Designing a minibinder against ClpA

A phenylalanine in a loop near the start of the target chain lies where both contacting helices of the starting binder meet the site. The target is the ATP-binding subunit ClpA of the ATP-dependent Clp protease from Actinomycetes, possibly a single domain of it, and the binder has 70 residues. All structures and binding outcomes here come from computation, not measurement.

Target sequence: MFERFTKDARSAVVDAQQVARHAHSDQIDSRHLLVALAECAGPARTALADGGVDTAALVESARARIEAGDALDPAALAAVGIDLDEVTRATEATFGEGALARAGRTLRGRRKHIPFTPDAKKSLELALREAIRLGSKEIHGGHLLLGLTRGESPARTLLSDAGADVDRVRHLAEGSSRAA

Starting binder: MSESEADNIAWKLAKEALKIKDKLSKKDRKKYLKKLIKKVRKIFSSSDSEESEDMEDFFEDLFESILENN

Predicted structure:
Amino acid sequence: MFERFTKDARSAVVDAQQVARHAHSDQIDSRHLLVALAECAGPARTALADGGVDTAALVESARARIEAGDALDPAALAAVGIDLDEVTRATEATFGEGALARAGRTLRGRRKHIPFTPDAKKSLELALREAIRLGSKEIHGGHLLLGLTRGESPARTLLSDAGADVDRVRHLAEGSSRAA
Amino acid sequence: MSESEADNIAWKLAKEALKIKDKLSKKDRKKYLKKLIKKVRKIFSSSDSEESEDMEDFFEDLFESILENN
């Protein structure tokens, strides 16, 4: 009997890191994981949808908050005499468009590891504990969603702000794990 | 080794680590973590995909959470 790391759990893990790269995040938090779970077909998206969450609207709001909170603040940089747009333009004028992103990847030979925040790491450990508690032979997106929402987290806050009944969503995610 | 097999092996290692972490001293947890990181790097290095790099990074962070927290 094989214990399985499911394709939707893999997709959530991979896609959360891509959300962080796209937003230029220094760390991956539970919001990045929630975006990935909401975009990926599987138990987590099903639990969200069945719980009444508009997953497309949730993803749009979450990405906007991640980009607004994780981006360098041009006004703060201007106050200390740094113009981020000017630095980007000067670098790209010398080395071509996209040079800053390419240089980072090329110089190291492997993509930069973006670490999960301490709270996101705890959420991932809690997801593992949820799969064990439920007697599951596999870990899937539903367990990841349970881990993200077991305690206070940026992901739980996003769900509450979107009007979600988080306890109902968690109940639905648990139901997807139980043997019928 | 296929990517799904690598994921499944690393997942099993994470469950084992969670079960035994409280039975290990802080020094033994650090030794165990180093062994797990080496194993995960070997497991995922057999695939040359960007997704395998992401999965390797994920499991290393997960093992650190399990074994170096507390």
């Amino acid at each position: 009997m094989f214990e399985r790391f499911t394709k939707d759990a893999r997709s959530a893990v991979v896609d959360a890191q891509q959300v962080a790269r796209h937003a230029h995040s220094d760390q991956i938090d539970s919001r990045h994981l929630l975006v990935a779970l909401a975009e990926c077909a599987g138990p987590a998206r099903t639990a969200l949808a069945d719980g009444g969450v508009d997953t497309a609207a949730l993803v749009e709001s979450a990405r906007a908050r991640i980009e607004a909170g994780d981006a360098l603040d041009p006004a703060a940089l201007a106050a200390v005499g740094i113009d981020l747009d000017e630095v980007t333009r000067a670098t790209e004028a010398t080395f071509g468009e996209g040079a800053l992103a390419r240089a980072g990847r090329t110089l190291r030979g492997r993509r930069k590891h973006i670490p999960f925040t301490p709270d996101a790491k705890k959420s991932l450990e809690l997801a593992l504990r949820e799969a064990i508690r439920l007697g599951s032979k596999e870990i899937h997106g539903g367990h990841l969603l349970l881990g993200l929402t077991r305690g206070e987290s940026p992901a739980r806050t996003l769900l509450s702000d979107a009007g979600a009944d988080v306890d109902r969503v968690r109940h639905l995610a648990e139901g997807s794990s139980r043997a019928a | 080794m296929s990517e799904s097999e690598a994921d499944n092996i690393a997942w099993k290692l994470a469950k084992e680590a969670l079960k035994i972490k409280d039975k290990l001293s802080k020094k033994d947890r650090k030794k165990y973590l180093k062994k797990l990181i080496k194993k995960v790097r070997k497991i995922f290095s057999s695939s040359d995909s960007e997704e395998s790099e992401d999965m390797e990074d994920f499991f290393e962070d997960l093992f650190e959470s399990i074994l170096e927290n507390n």

Each step swaps one or two binder residues in the baseline, the best design so far, and is judged against it.

1. What does E51->L do in the binder's third helix? It is expected to reduce affinity. Leucine still touches target V14 but cannot form the glutamate's salt bridge with target R10, so the charge probably matters here.

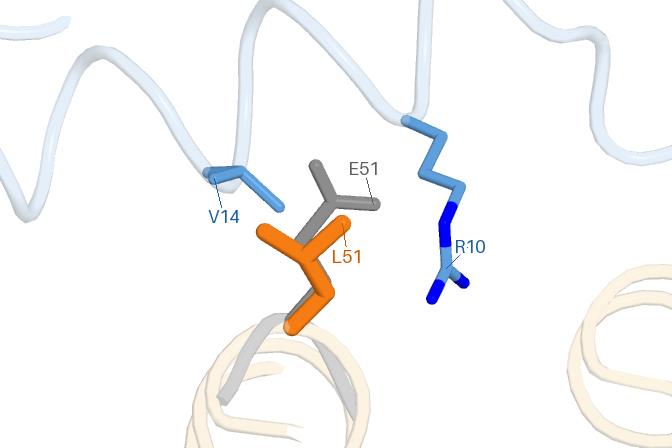
E51->L beside target R10 and V14, with the old side chain gray, the new one orange and target residues blue. The close-ups each come from a single predicted structure, whose polar contacts are dashed; only those that persist from model to model count as bonds in the text.

2. How does M55->W fare, one turn along? Predicted binding is far weaker. Tryptophan meets the same target residues as methionine, F5, R10, V13 and V14, but three contacts in the binder's first helix go, including the salt bridge from binder E3 to target R10. The bulky ring may disturb how the binder sits.

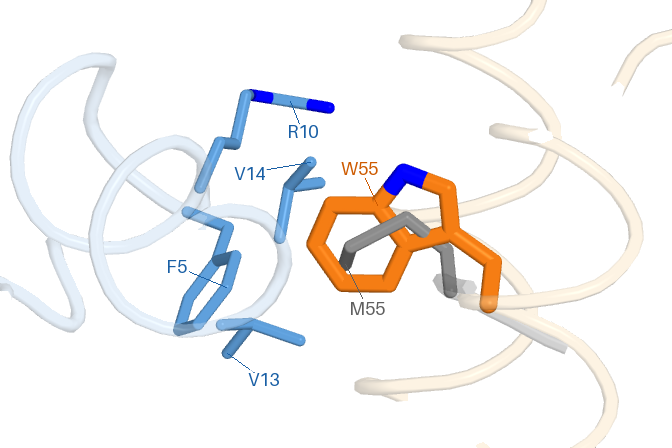
M55->W among target F5, R10, V13 and V14.

3. What about F59->I? This swap ranks lower. Phenylalanine rests against target F5, whereas isoleucine makes no lasting contact with the target, perhaps because it is too short.

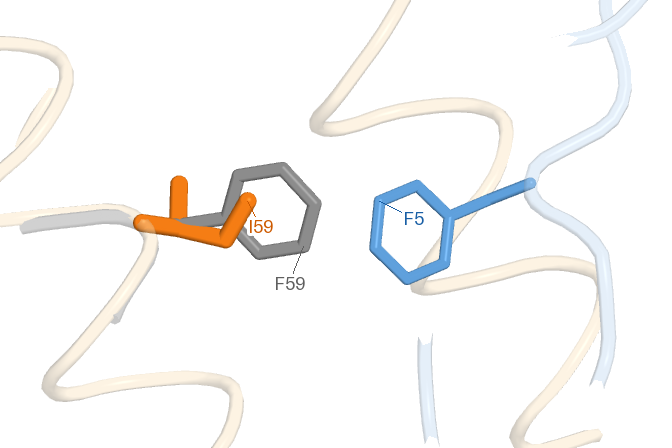
F59->I next to target F5.

4. What happens with D57->K and F59->D together? They are predicted to diminish binding greatly, and no reliable placement of the binder emerges. D57 had paired with target R110 and touched target H113, while F59 met target F5. Either reversing a charge or putting one beside an aromatic ring could be responsible.

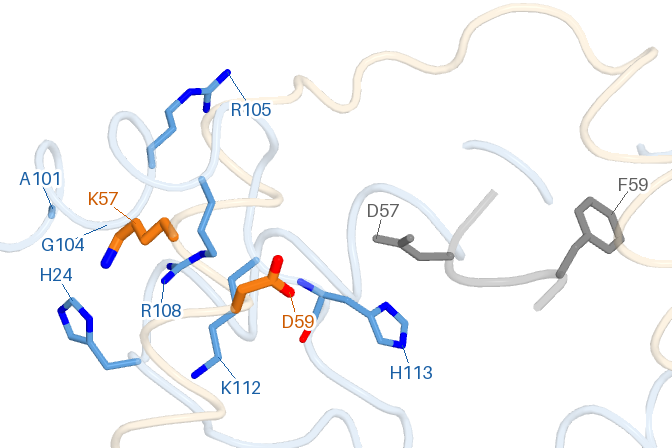
F59->D and D57->K laid onto the earlier pose, with target H24, A101, G104, R105, R108, K112 and H113.

5. Where do D54->N and S65->D leave the design? It ranks far lower. Asparagine stays against target Q17 but gives up contact with target V14 and salt bridges to target R21 and R111. Serine's hydrogen bonds to target E125 and the K121 backbone give way to an acid close to E125. Both changes plausibly worsen the charge match.

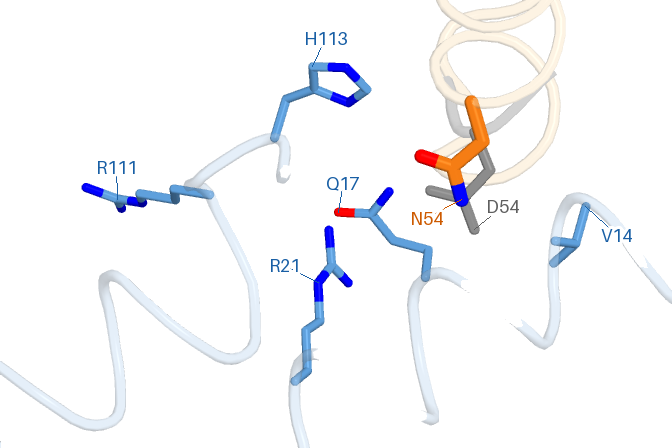
D54->N with target V14, Q17, R21, R111 and H113.

6. What comes of two tyrosines, M55->Y and S65->Y? Affinity is expected to fall sharply. Y55 hydrogen bonds to the backbone of target R10 but leaves target F5, while Y65 trades serine's hydrogen bonds for packing against target K121, K122 and E125. The whole binder shifts, and neither swap can be blamed alone.

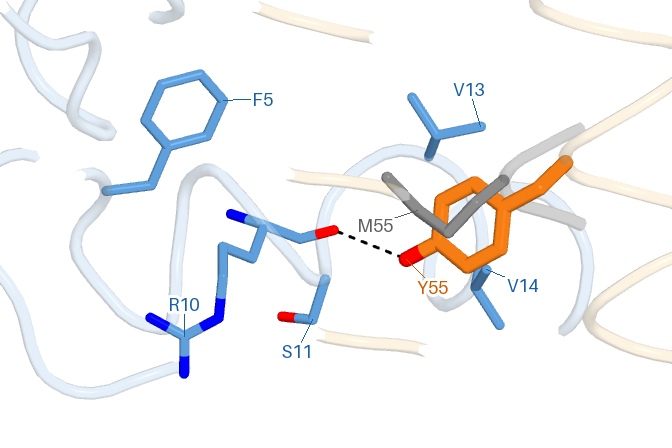
M55->Y among target F5, R10, S11, V13 and V14.

7. What does W11->Y do in the first helix? It is predicted to boost binding, and becomes the baseline. Tyrosine keeps target E3, F5 and I139, exchanging target L128 and A131 for R4 and E138. Elsewhere, binder L62 replaces binder K15 against L128, and binder S65 loses its hydrogen bond to target E125. The smaller ring, with its polar tip, may better suit these target loops.

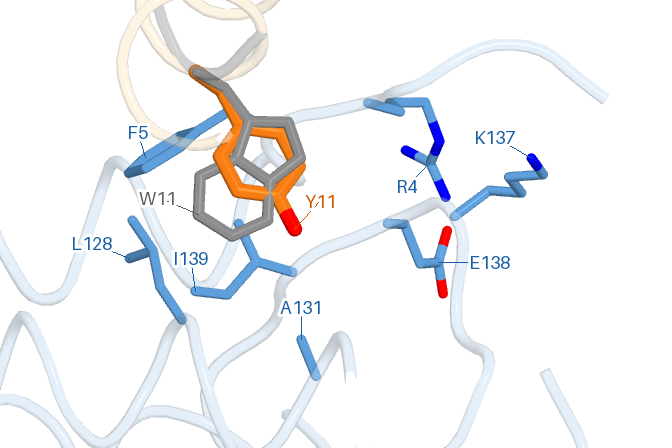
W11->Y with target R4, F5, L128, A131, K137, E138 and I139.

8. How do D54->K and D61->F compare with that baseline? Predicted binding is weaker. Lysine puts a positive charge near target R21, formerly a salt-bridge partner. Phenylalanine lies against target P115, F116 and K121 but lacks aspartate's hydrogen bonds to target H113 and the F116 backbone. Either loss of polar pairing could account for the result.

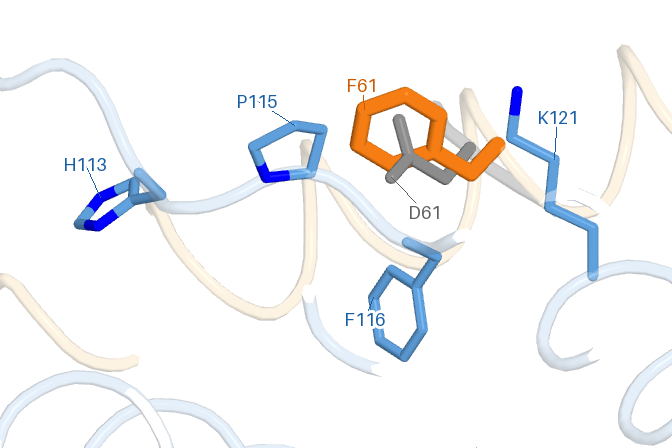
D61->F beside target H113, P115, F116 and K121.

9. And E3->Y with N70->Y, at the binder's two ends? This step ranks lower. Y3 still leans on target R10, but without the salt bridge. N70 only grazed target K122 and Y70 finds no stable partner, so the lost bridge is the likelier cause, though it is not tested alone.

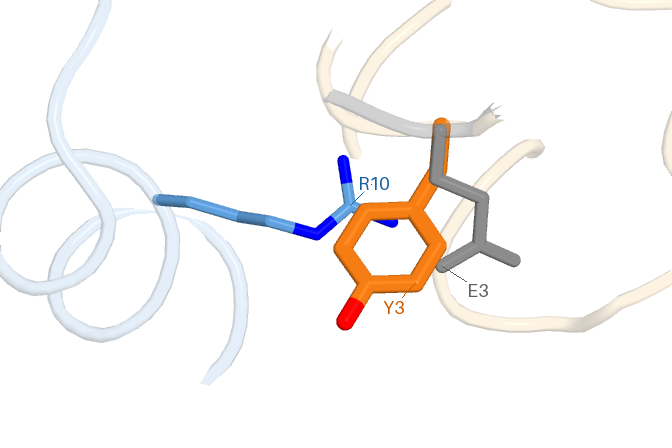
Binder E3->Y next to target R10.

10. What follows from M55->E and F58->W? The pair is expected to reduce affinity greatly, and the binder's position becomes uncertain. Both original side chains touched target F5 and V13, with F58 also reaching target F116 and L124. This hydrophobic patch may reject the charge, the added bulk or both.

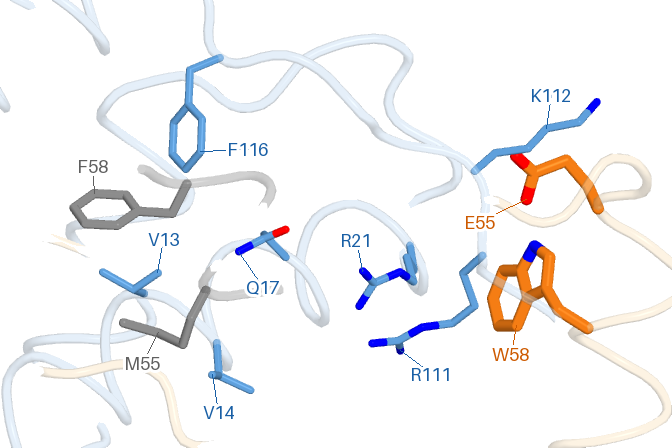
F58->W and M55->E laid onto the earlier pose, with target V13, V14, Q17, R21, R111, K112 and F116.

11. What is the effect of S47->N, in a binder loop? Predicted binding is about the same, and the baseline keeps serine. Neither side chain holds a steady contact with the target.

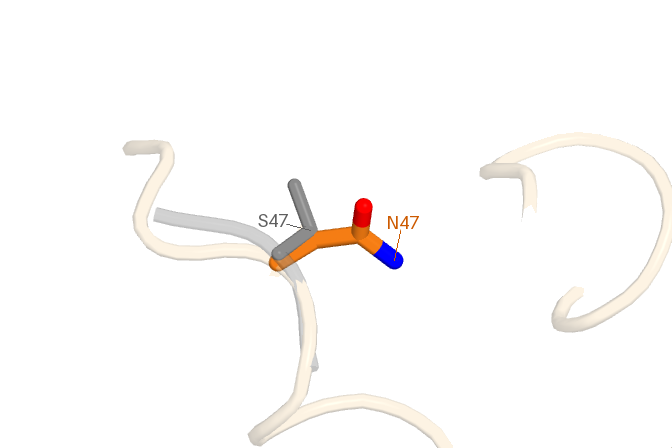
S47->N, with no target residue near enough to draw.

12. How does M55->R turn out? It ranks far lower. Arginine loses methionine's contacts with target F5, V13 and V14 and sits near the like charge of target R10. Binder E3 also lets go of R10, and binder Y11 of F5. Along with the earlier swaps here, this suggests a space suited to a slim, nonpolar side chain.

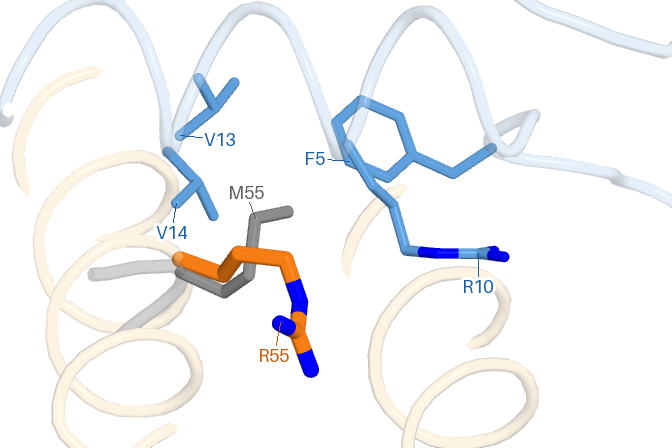
M55->R among target F5, R10, V13 and V14.

13. What happens with K15->R and S65->Q? They are expected to enhance affinity, and both join the baseline. Arginine stays against target E3 and I132, giving up the salt bridge with E3 but hydrogen bonding to the backbone of target S136. Glutamine loses serine's bond to the target K121 backbone, yet lies along target K121, K122 and E125 and hydrogen bonds to E125. Longer reach may help at either position, although binder D54 and M55 both lose touch with target V14.

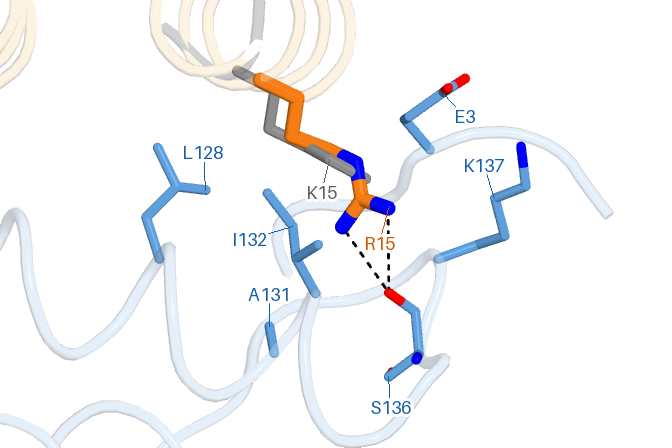
K15->R with target E3, L128, A131, I132, S136 and K137.

14. What about K21->L in the first helix? Predicted binding is much weaker, with no dependable bound arrangement. The lysine had formed a salt bridge with target E125, despite lying near the positive target R129. Losing that bridge is a plausible cause.

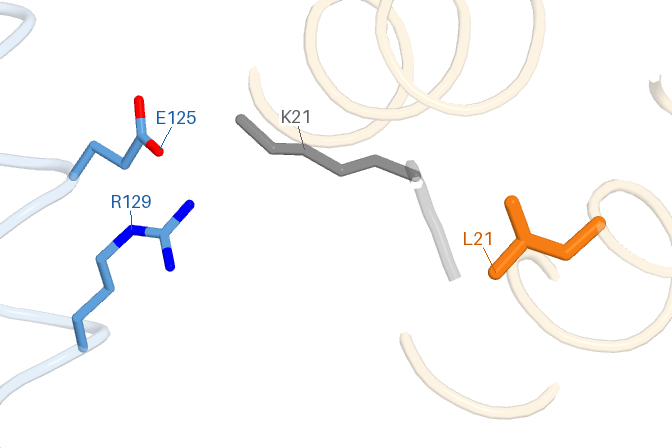
K21->L laid onto the earlier pose, with target E125 and R129.

15. Where does F59->K rank? Far lower, and the binder cannot be placed with confidence. The ring that met target F5 is gone, as in the isoleucine and aspartate variants. Charge seems especially costly, possibly because this position also supports the binder's own core.

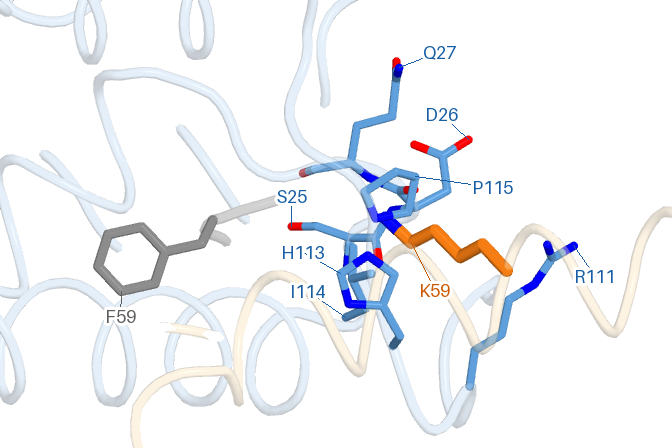
F59->K laid onto the earlier pose, with target S25, D26, Q27, R111, H113, I114 and P115.

16. What do K12->H and L18->K do together? They are predicted to diminish binding severely, leaving no trustworthy model of the complex. K12 had touched target E3, and L18 had nestled against target E125, L128 and R129. A lysine beside L128 and R129 looks unfavorable, but the two swaps cannot be separated.

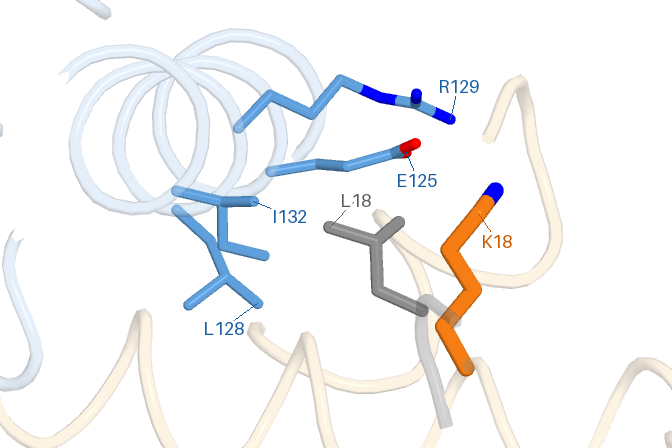
L18->K laid onto the earlier pose, with target E125, L128, R129 and I132.

The best design carries W11->Y, K15->R and S65->Q. It ranks far higher than the start, and its interface is predicted with confidence.

Final binder: MSESEADNIAYKLAREALKIKDKLSKKDRKKYLKKLIKKVRKIFSSSDSEESEDMEDFFEDLFEQILENN

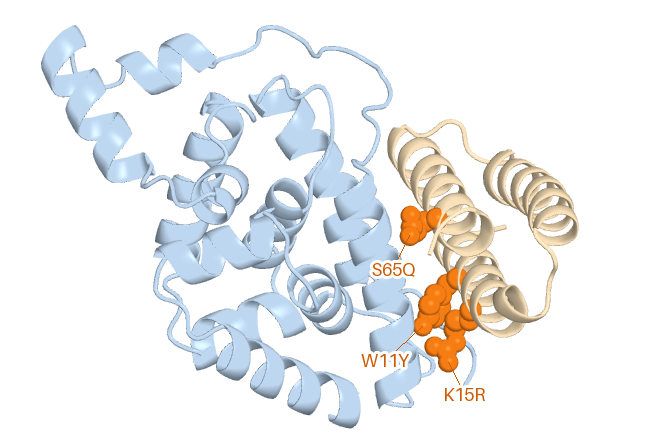
The final complex, with the target pale blue, the binder pale orange and the changed side chains Y11, R15 and Q65 as orange spheres.

What does this target want from a binder? The predictions favor a hydrophobic center around target F5, V13, F116 and L124, supplied by binder M55, F58, F59 and L62, with flexible methionine at 55 and an aromatic ring at 59. On the first helix they favor tyrosine over tryptophan at 11, and leucine at 18 covers target L128, though it was changed only in a pair.

Around that center, they favor matched charges: acids at binder 3 and 51 for target R10, and lysine at binder 21 for target E125. The long hydrogen-bond donors R15 and Q65 are favored as a pair. They argue against bulk or charge at binder 55 and against removing the ring at 59. Less certainly, since the evidence comes from double swaps, they also disfavor positive charge at binder 18, 54 or 57 and an acid at 65.